# Mutations at a nanobody interface with a bacterial Mov34/MPN/PAD-1 family protein

The starting design was a 117-residue nanobody modelled against a bacterial protein of the Mov34/MPN/PAD-1 family. All structures and effects reported here came from structure prediction rather than measurement, and real binding may differ.

Target sequence: MTEHSTAPSVSITDSALAAIASESRRSADGLETGGILLGTESPNGISVRHAGGPGPNARRAPRRFLRDLQHAQQLAAEAWTRDGSQWIGEWHTHPSGDLAPSDLDLDSYLRHLHDPDLRLDRFVAIIVGGVSDHDPIAATWLIERHQAQAMSLRREHE

Starting nanobody, numbered sequentially along the chain: DVQLVESGGGVVQPGGSLRLSCVASGYTGIFSSMGWYRQAPGKEREKVAHIYRYDLKLYADSAKGRFTISRDESKNTVYLQMNSLRPEDTAAYYCRAFDNERNVYYWGQGTLVTVSS

Here is the predicted structure of the unmutated complex.
Amino acid sequence: MTEHSTAPSVSITDSALAAIASESRRSADGLETGGILLGTESPNGISVRHAGGPGPNARRAPRRFLRDLQHAQQLAAEAWTRDGSQWIGEWHTHPSGDLAPSDLDLDSYLRHLHDPDLRLDRFVAIIVGGVSDHDPIAATWLIERHQAQAMSLRREHE
Amino acid sequence: DVQLVESGGGVVQPGGSLRLSCVASGYTGIFSSMGWYRQAPGKEREKVAHIYRYDLKLYADSAKGRFTISRDESKNTVYLQMNSLRPEDTAAYYCRAFDNERNVYYWGQGTLVTVSS
Repeated sequence: MTEHSTAPSVSITDSALAAIASESRRSADGLETGGILLGTESPNGISVRHAGGPGPNARRAPRRFLRDLQHAQQLAAEAWTRDGSQWIGEWHTHPSGDLAPSDLDLDSYLRHLHDPDLRLDRFVAIIVGGVSDHDPIAATWLIERHQAQAMSLRREHE
Repeated sequence: DVQLVESGGGVVQPGGSLRLSCVASGYTGIFSSMGWYRQAPGKEREKVAHIYRYDLKLYADSAKGRFTISRDESKNTVYLQMNSLRPEDTAAYYCRAFDNERNVYYWGQGTLVTVSS
């Protein structure tokens, strides 16, 4: 059994979590929504500082979400300027309530991890199955080239 | 038309081994994922093992350490090597392939695995 005591933790700011919860309510229409995750990564932890929305040209479907790439690029540039945050992952809703990445999600994550221009070693995915009392009902996943595993998500207060 | 055909099922004693194969025909590309589900009588169908692009392999907890998935992309074939079989592994085993371009799943007809003395 692989222990996770030395693995990086994943944390999220209250503002990023609130942004995810607010946008997630749109999935009451039965369509996925989401955006990119921006933050910092170190050997000891991953901090999600900002969560973007879908953008005006996103494509939403019951089991598929394609974010607006131009919008995502602009958000990443703004986050870097603001506080040095980098693109570290993505989030989206599953209207079904399923908290695991789909085959389509995993295919997309693996393409990103194997793209030499992106230079990503890890990719954080937050899958949201609902919202309860203003908090998202979600699972957090850490995807690497040869491994995918569920992670605890800790709040960091701003 | 895409068809998935499973083979390699059968009757085996506890502790034995079987190797399942699933051959896809009617598809000219490489599936973004291929893998195995199983369904025992009276139970819901469950994932067993799946292989994704770039050889990412994911296993159900019940399969880890005993089952190994592999793929021969030149033959559009996925394999499941099942070792240390137990009576609770008795089920119909179904191959599934995912075409990410069409966002479509394809299923095989299943092959029966029975583990009993």

The binder sat against a helical stretch of the target running from Asp103 to His114. Its Ser33 in CDR1, Tyr52 in CDR2, and Arg96, Phe98 and Tyr105 in CDR3 gathered around target Asp103, while its Arg53 and Asn100 engaged target Asp107. Further along CDR2, Tyr54 and Leu56 lay against target Leu110, and Leu56 and Leu58 reached a neighbouring loop and strand at His146 to Ala148.

Each variant was made from, and compared with, the working design, meaning the best one up to that point.

## CDR2 and the neighbouring target loop

L56Y/L58R replaced the leucines that rested on target Leu110, His146 and Gln147 (position 56) and on Ala148 (position 58). The pair was predicted to be neutral and was not kept. Tyr56 added contact with target Arg145 and a hydrogen bond to the Ala148 backbone, but Arg58 only grazed the surface and binder Ser33 lost its hydrogen bond to Asp103. Gains and losses may have cancelled.

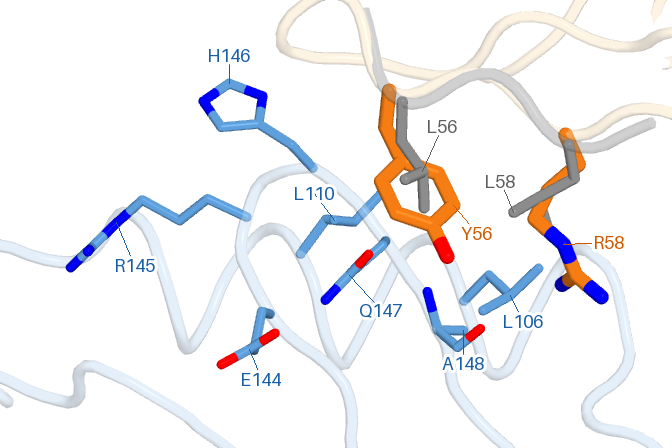
L56Y/L58R near target Leu106, Leu110 and Glu144 to Ala148, with old side chains in gray, new ones in orange and target residues in blue. Only one of the repeated predictions is pictured each time, with dashes for its possible hydrogen bonds; the text follows the consensus of the predictions, so the two can differ.

Y52W/L56W enlarged the same Leu56 along with Tyr52, which hydrogen-bonded to target Asp103 and packed against it and Leu106. This variant came out behind in the prediction. Trp56 spread over the target loop and bonded to the backbone of Glu144 and Arg145, yet neither Trp52 nor binder Ser33 retained a hydrogen bond to Asp103. Those losses may have outweighed the extra packing.

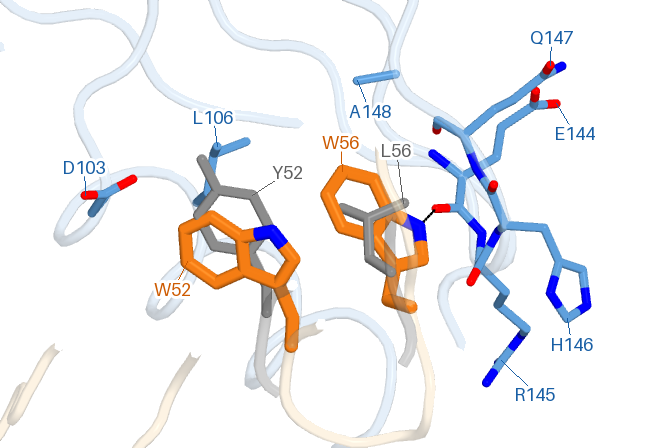
Y52W/L56W with target Asp103, Leu106 and Glu144 to Ala148.

## CDR3, CDR1 and the charged face of the helix

N100S shortened a CDR3 residue that lay against target Asp107 and hydrogen-bonded to it. The mutation was predicted to be beneficial and entered the working design. Ser100 preserved both interactions, and the adjacent binder Glu101 gained a salt bridge to target Arg111. The smaller side chain may have let the loop settle closer to the helix.

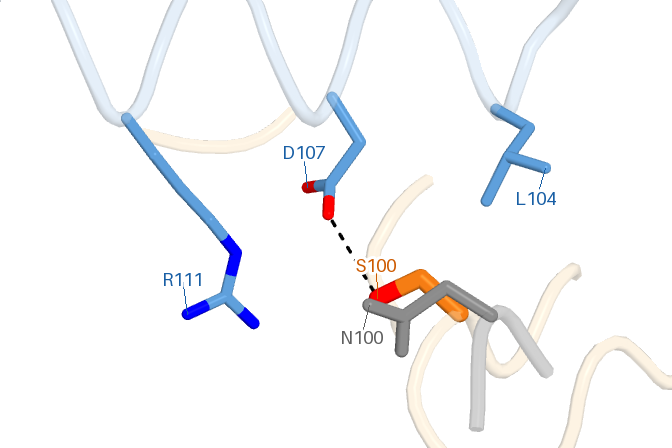
N100S beside target Leu104, Asp107 and Arg111.

L56F/E101D altered that salt-bridging glutamate and the leucine lying between target Leu110 and the loop. The variant came out ahead in the prediction, and both mutations were carried forward. Phe56 kept the leucine's contacts and extended them to target Arg145 and Ala148. Asp101 only brushed target Arg64 and Arg111, and binder Ser33 lost its hydrogen bond. The broader aromatic packing was the likelier source of the gain, although the two mutations were not separated.

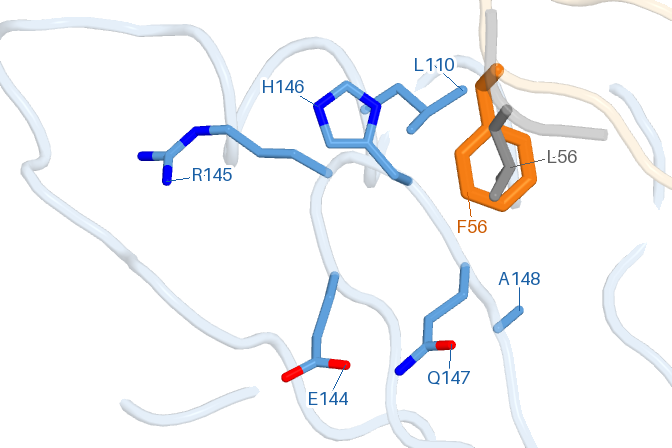
L56F against target Leu110 and Glu144 to Ala148.

In CDR1, S32G/S33L changed serines that by then made only marginal contact with target Asp107 and Asp103, respectively. The pair was predicted to be advantageous and became part of the working design. Gly32 remained peripheral, whereas Leu33 packed against Asp103, and binder Arg96 lost its salt bridge to that residue. Filling space beside the aspartate may have been worth more than the ion pair, though glycine could also have eased the loop's conformation.

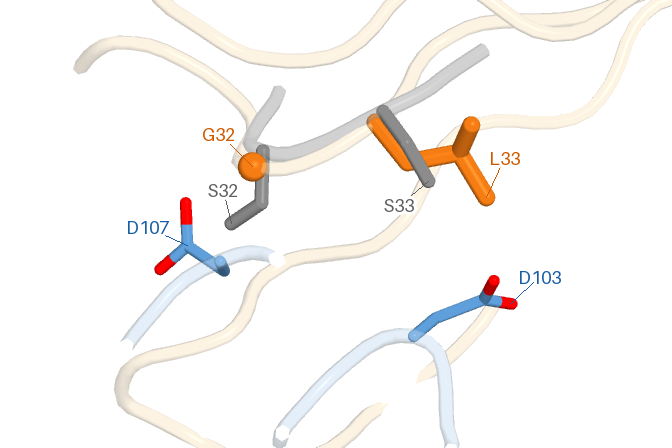
S32G/S33L with target Asp103 and Asp107.

## Aromatic side chains along the helix and loop

Y52L/F98L exchanged two rings for leucines. Tyr52 had hydrogen-bonded to target Asp103 while packing against Asp103, Leu106 and Leu110, and Phe98 had covered Asp103 and Leu104. The prediction was deleterious. Leu52 kept the target leucines but no longer reached Asp103, and Leu98 lost Leu104, suggesting that the shorter side chains could not span both the acidic and the hydrophobic parts of this surface.

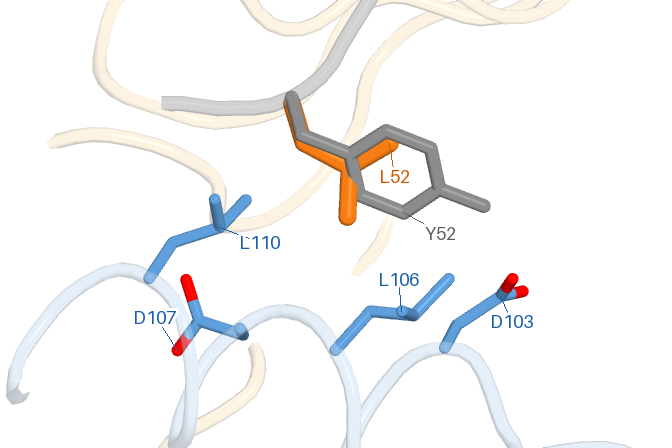
Y52L with target Asp103, Leu106, Asp107 and Leu110.

Y54W/F56L enlarged the ring lying on target Leu110, Arg111 and His114, and returned the loop-covering Phe56 to leucine. It fell behind the working design in the prediction. Trp54 found no new partners, Leu56 gave up target Arg145 and Ala148, and binder Arg53 stopped packing against Arg111. Reduced coverage of the loop was a plausible cause, but the tryptophan may have contributed.

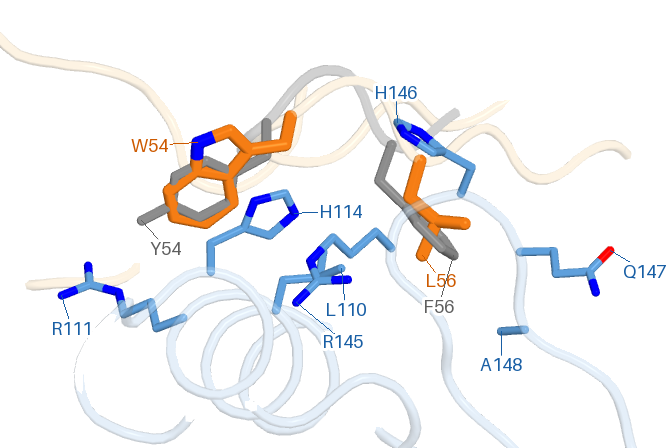
Y54W/F56L with target Leu110, Arg111, His114 and Arg145 to Ala148.

F56L/L58F in effect moved the phenylalanine from the target loop to position 58, where leucine had only skimmed target Leu106. The swap was predicted to be damaging. Leu56 again lost Arg145 and Ala148, and Phe58 made just a glancing contact with Ala148. Position 58 appeared too peripheral for a ring there to compensate.

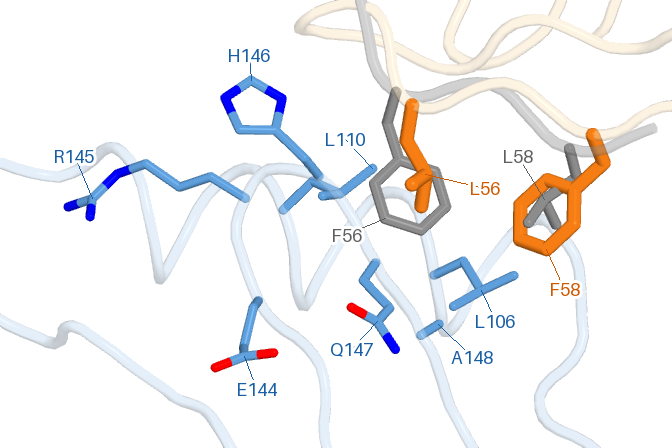
F56L/L58F with target Leu106, Leu110 and Glu144 to Ala148.

F56Y added a hydroxyl to the ring that covered target Leu110 and Arg145 to Ala148. It was predicted to be tolerated, with no clear advantage, so phenylalanine stayed. Tyr56 traded packing against Ala148 for a hydrogen bond to its backbone, and a backbone hydrogen bond appeared between binder Asp101 and target Arg64. The shared ring seemed to matter more than the hydroxyl.

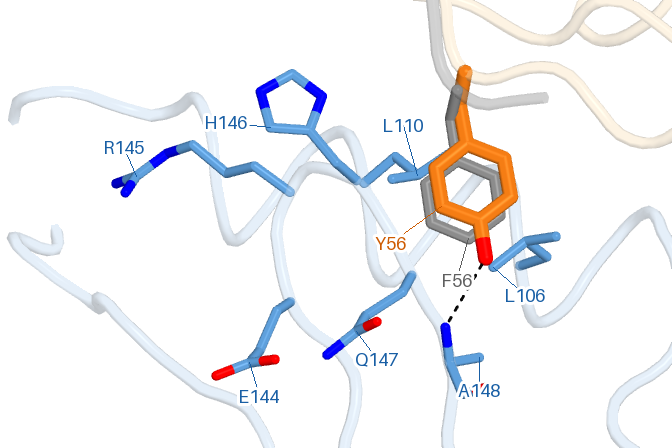
F56Y with target Leu106, Leu110 and Glu144 to Ala148.

## The two target aspartates and the CDR2 surface

G32A/Y105D modified a glycine at the margin of target Asp107 and a CDR3 tyrosine that packed against and hydrogen-bonded to Asp103. The predicted effect was neutral, and the working design was unchanged. Ala32 packed against Asp107 while binder Ser100 ceased to do so. Asp105 had no stable contact, but binder Arg96 recovered its salt bridge to Asp103, possibly offsetting the missing tyrosine.

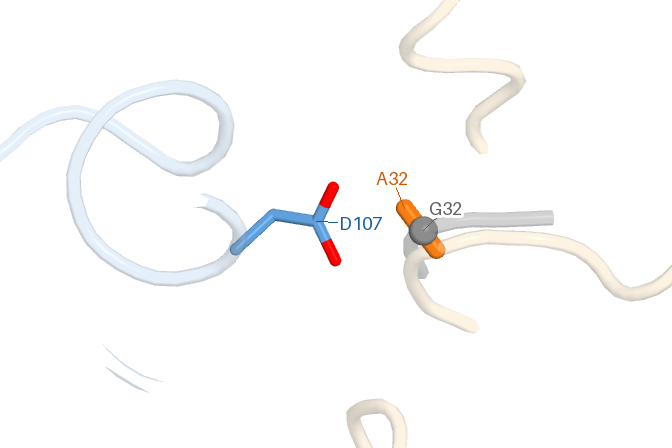
G32A beside target Asp107.

Y54N put a small polar residue in place of the ring on target Leu110, Arg111 and His114. This single mutation was predicted to be strongly deleterious. The model could no longer place the binder reliably, so new contacts could not be assigned. Asparagine probably lacked the broad, flat surface needed to cover this end of the helix.

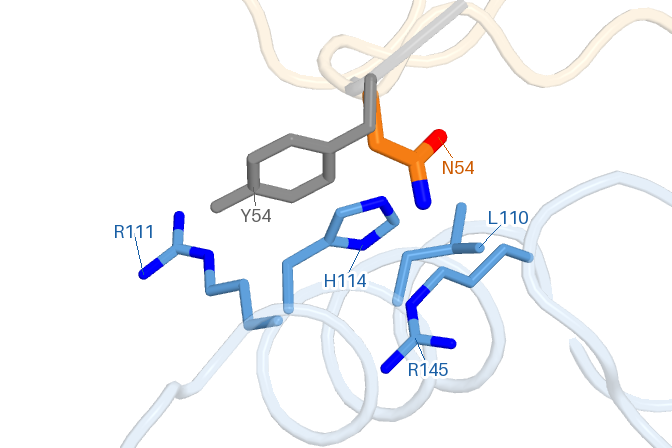
Y54N, with the variant laid onto the earlier design's pose, beside target Leu110, Arg111, His114 and Arg145.

Y54F/L58D removed the hydroxyl from that same tyrosine and made acidic the leucine that lightly touched target Leu106. The variant came out far behind in the prediction. The binder shifted its pose, neither new residue held a stable contact, and Phe56 lost target Ala148. Either the missing hydroxyl or a charge near a hydrophobic patch could have been responsible, so the result did not show that phenylalanine alone was unsuitable.

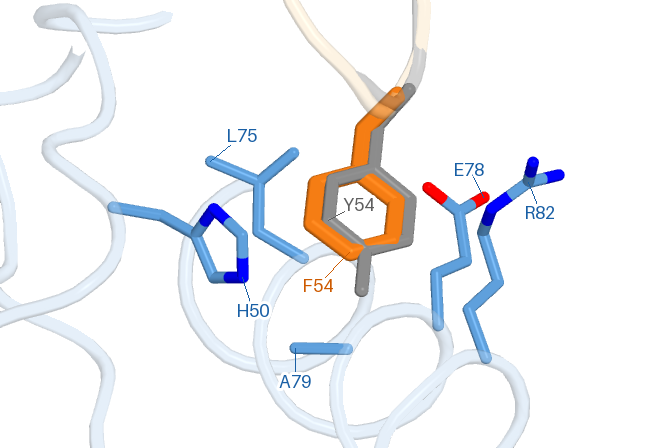
Y54F, with the old binder laid onto the new pose, near target His50, Leu75, Glu78, Ala79 and Arg82.

R53D/F98N reversed the charge of an arginine that formed a salt bridge with target Asp107 and packed against the like-charged Arg111. It also replaced the ring over target Asp103 and Leu104. The combination was predicted to be severely damaging, and no dependable binding pose emerged. Asp53 would be expected to repel Asp107, and Asn98 to leave Leu104 poorly covered, but their shares of the loss were unresolved.

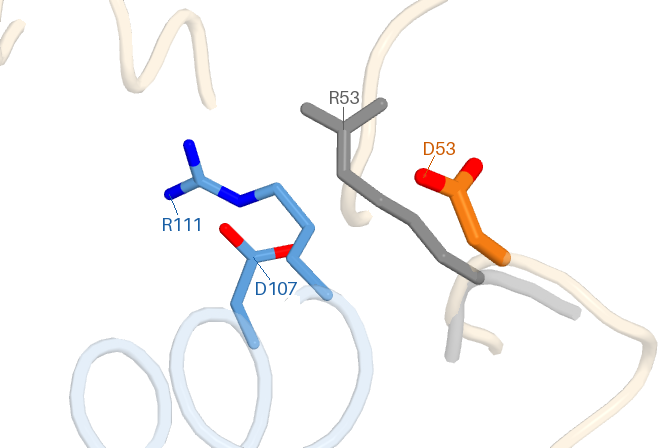
R53D with target Asp107 and Arg111.

Y105T removed, on its own, the tyrosine ring and hydroxyl that engaged target Asp103. It came out level in the prediction and was not adopted. Thr105 made no lasting contact, and the salt bridge from binder Arg96 to Asp103 returned, as it had with Asp105. The tyrosine's direct contacts therefore appeared replaceable.

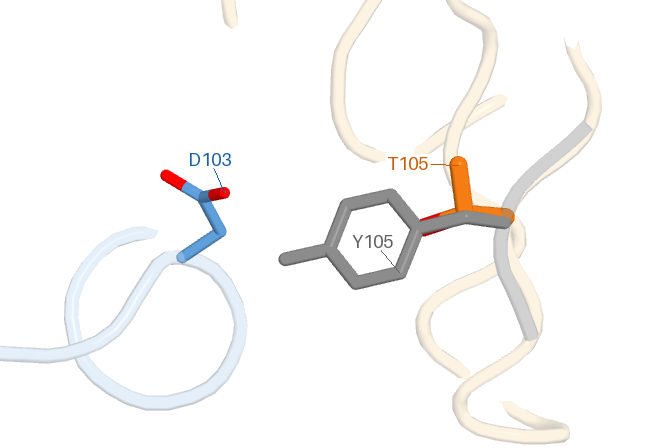
Y105T near target Asp103.

F56G/L58V deleted the side chain spanning target Leu110 and the loop, and trimmed the leucine at the edge of Leu106. A large deleterious effect was predicted, with the binder's placement becoming uncertain. Loss of the Phe56 packing, perhaps with added backbone flexibility from glycine, was the likelier explanation, although valine was not tested alone.

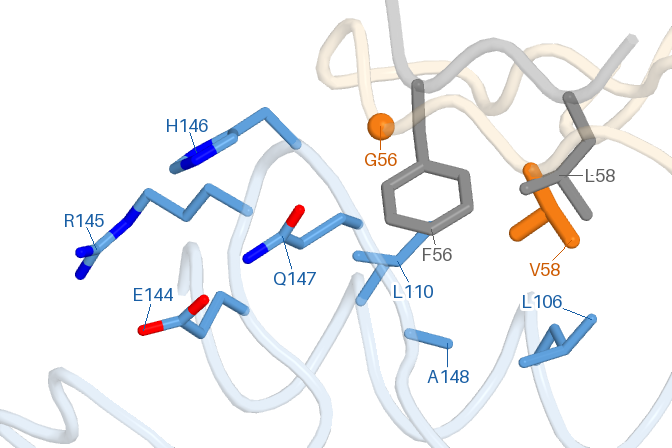
F56G/L58V with target Leu106, Leu110 and Glu144 to Ala148.

Y105L substituted an aliphatic side chain for the tyrosine bonded to target Asp103. In the prediction it finished far behind the working design. Leu105 had no persistent contact, and binder Arg96 regained its salt bridge. The same pattern had accompanied the tolerated aspartate and threonine, so the contacts did not explain this result.

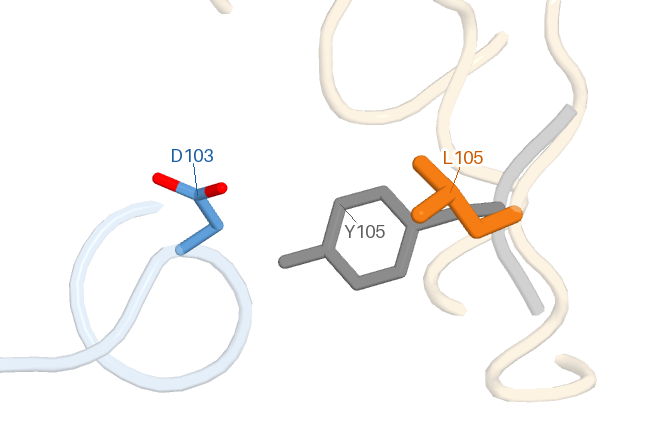
Y105L near target Asp103.

## The interface as a whole

The best design overall carried S32G/S33L/L56F/N100S/E101D and came out far ahead of the starting nanobody in the prediction. Its interface was modelled with confidence, and in that model target Arg111 formed a hydrogen bond with binder Ser100 and a salt bridge with binder Asp101.

Final sequence: DVQLVESGGGVVQPGGSLRLSCVASGYTGIFGLMGWYRQAPGKEREKVAHIYRYDFKLYADSAKGRFTISRDESKNTVYLQMNSLRPEDTAAYYCRAFDSDRNVYYWGQGTLVTVSS

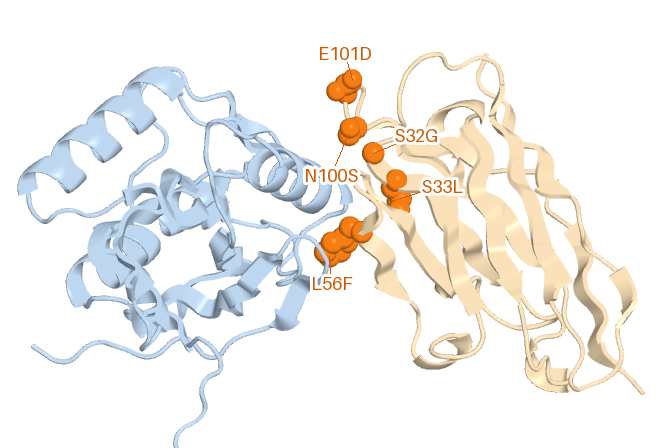
The final complex, with the target in pale blue, the binder in pale orange and side chains that differ from the start as orange spheres.

The predictions favored a binder that covered the target's exposed leucines with aromatic rings while satisfying the charges beside them. CDR2 carried much of this, with Tyr52 linking target Asp103 to Leu106 and Leu110, Tyr54 lying over Leu110, Arg111 and His114, and phenylalanine or tyrosine at position 56 reaching the Arg145 to Ala148 segment. The favored design also had Leu33 and Phe98 against target Asp103, a positive charge at position 53 facing Asp107, and a small hydrogen-bonding residue at position 100 followed by an acidic one near Arg111. Only the changes at positions 54, 100 and 105, and F56Y, were tested alone.

The predictions disfavored asparagine at position 54 and leucine at position 105, even though threonine and aspartate were tolerated at the latter. Paired variants also argued against shrinking the rings at 52, 56 and 98, introducing tryptophan into CDR2, or placing aspartate at 53 or 58. Additional contacts and hydrogen bonds did not by themselves ensure a better predicted binder.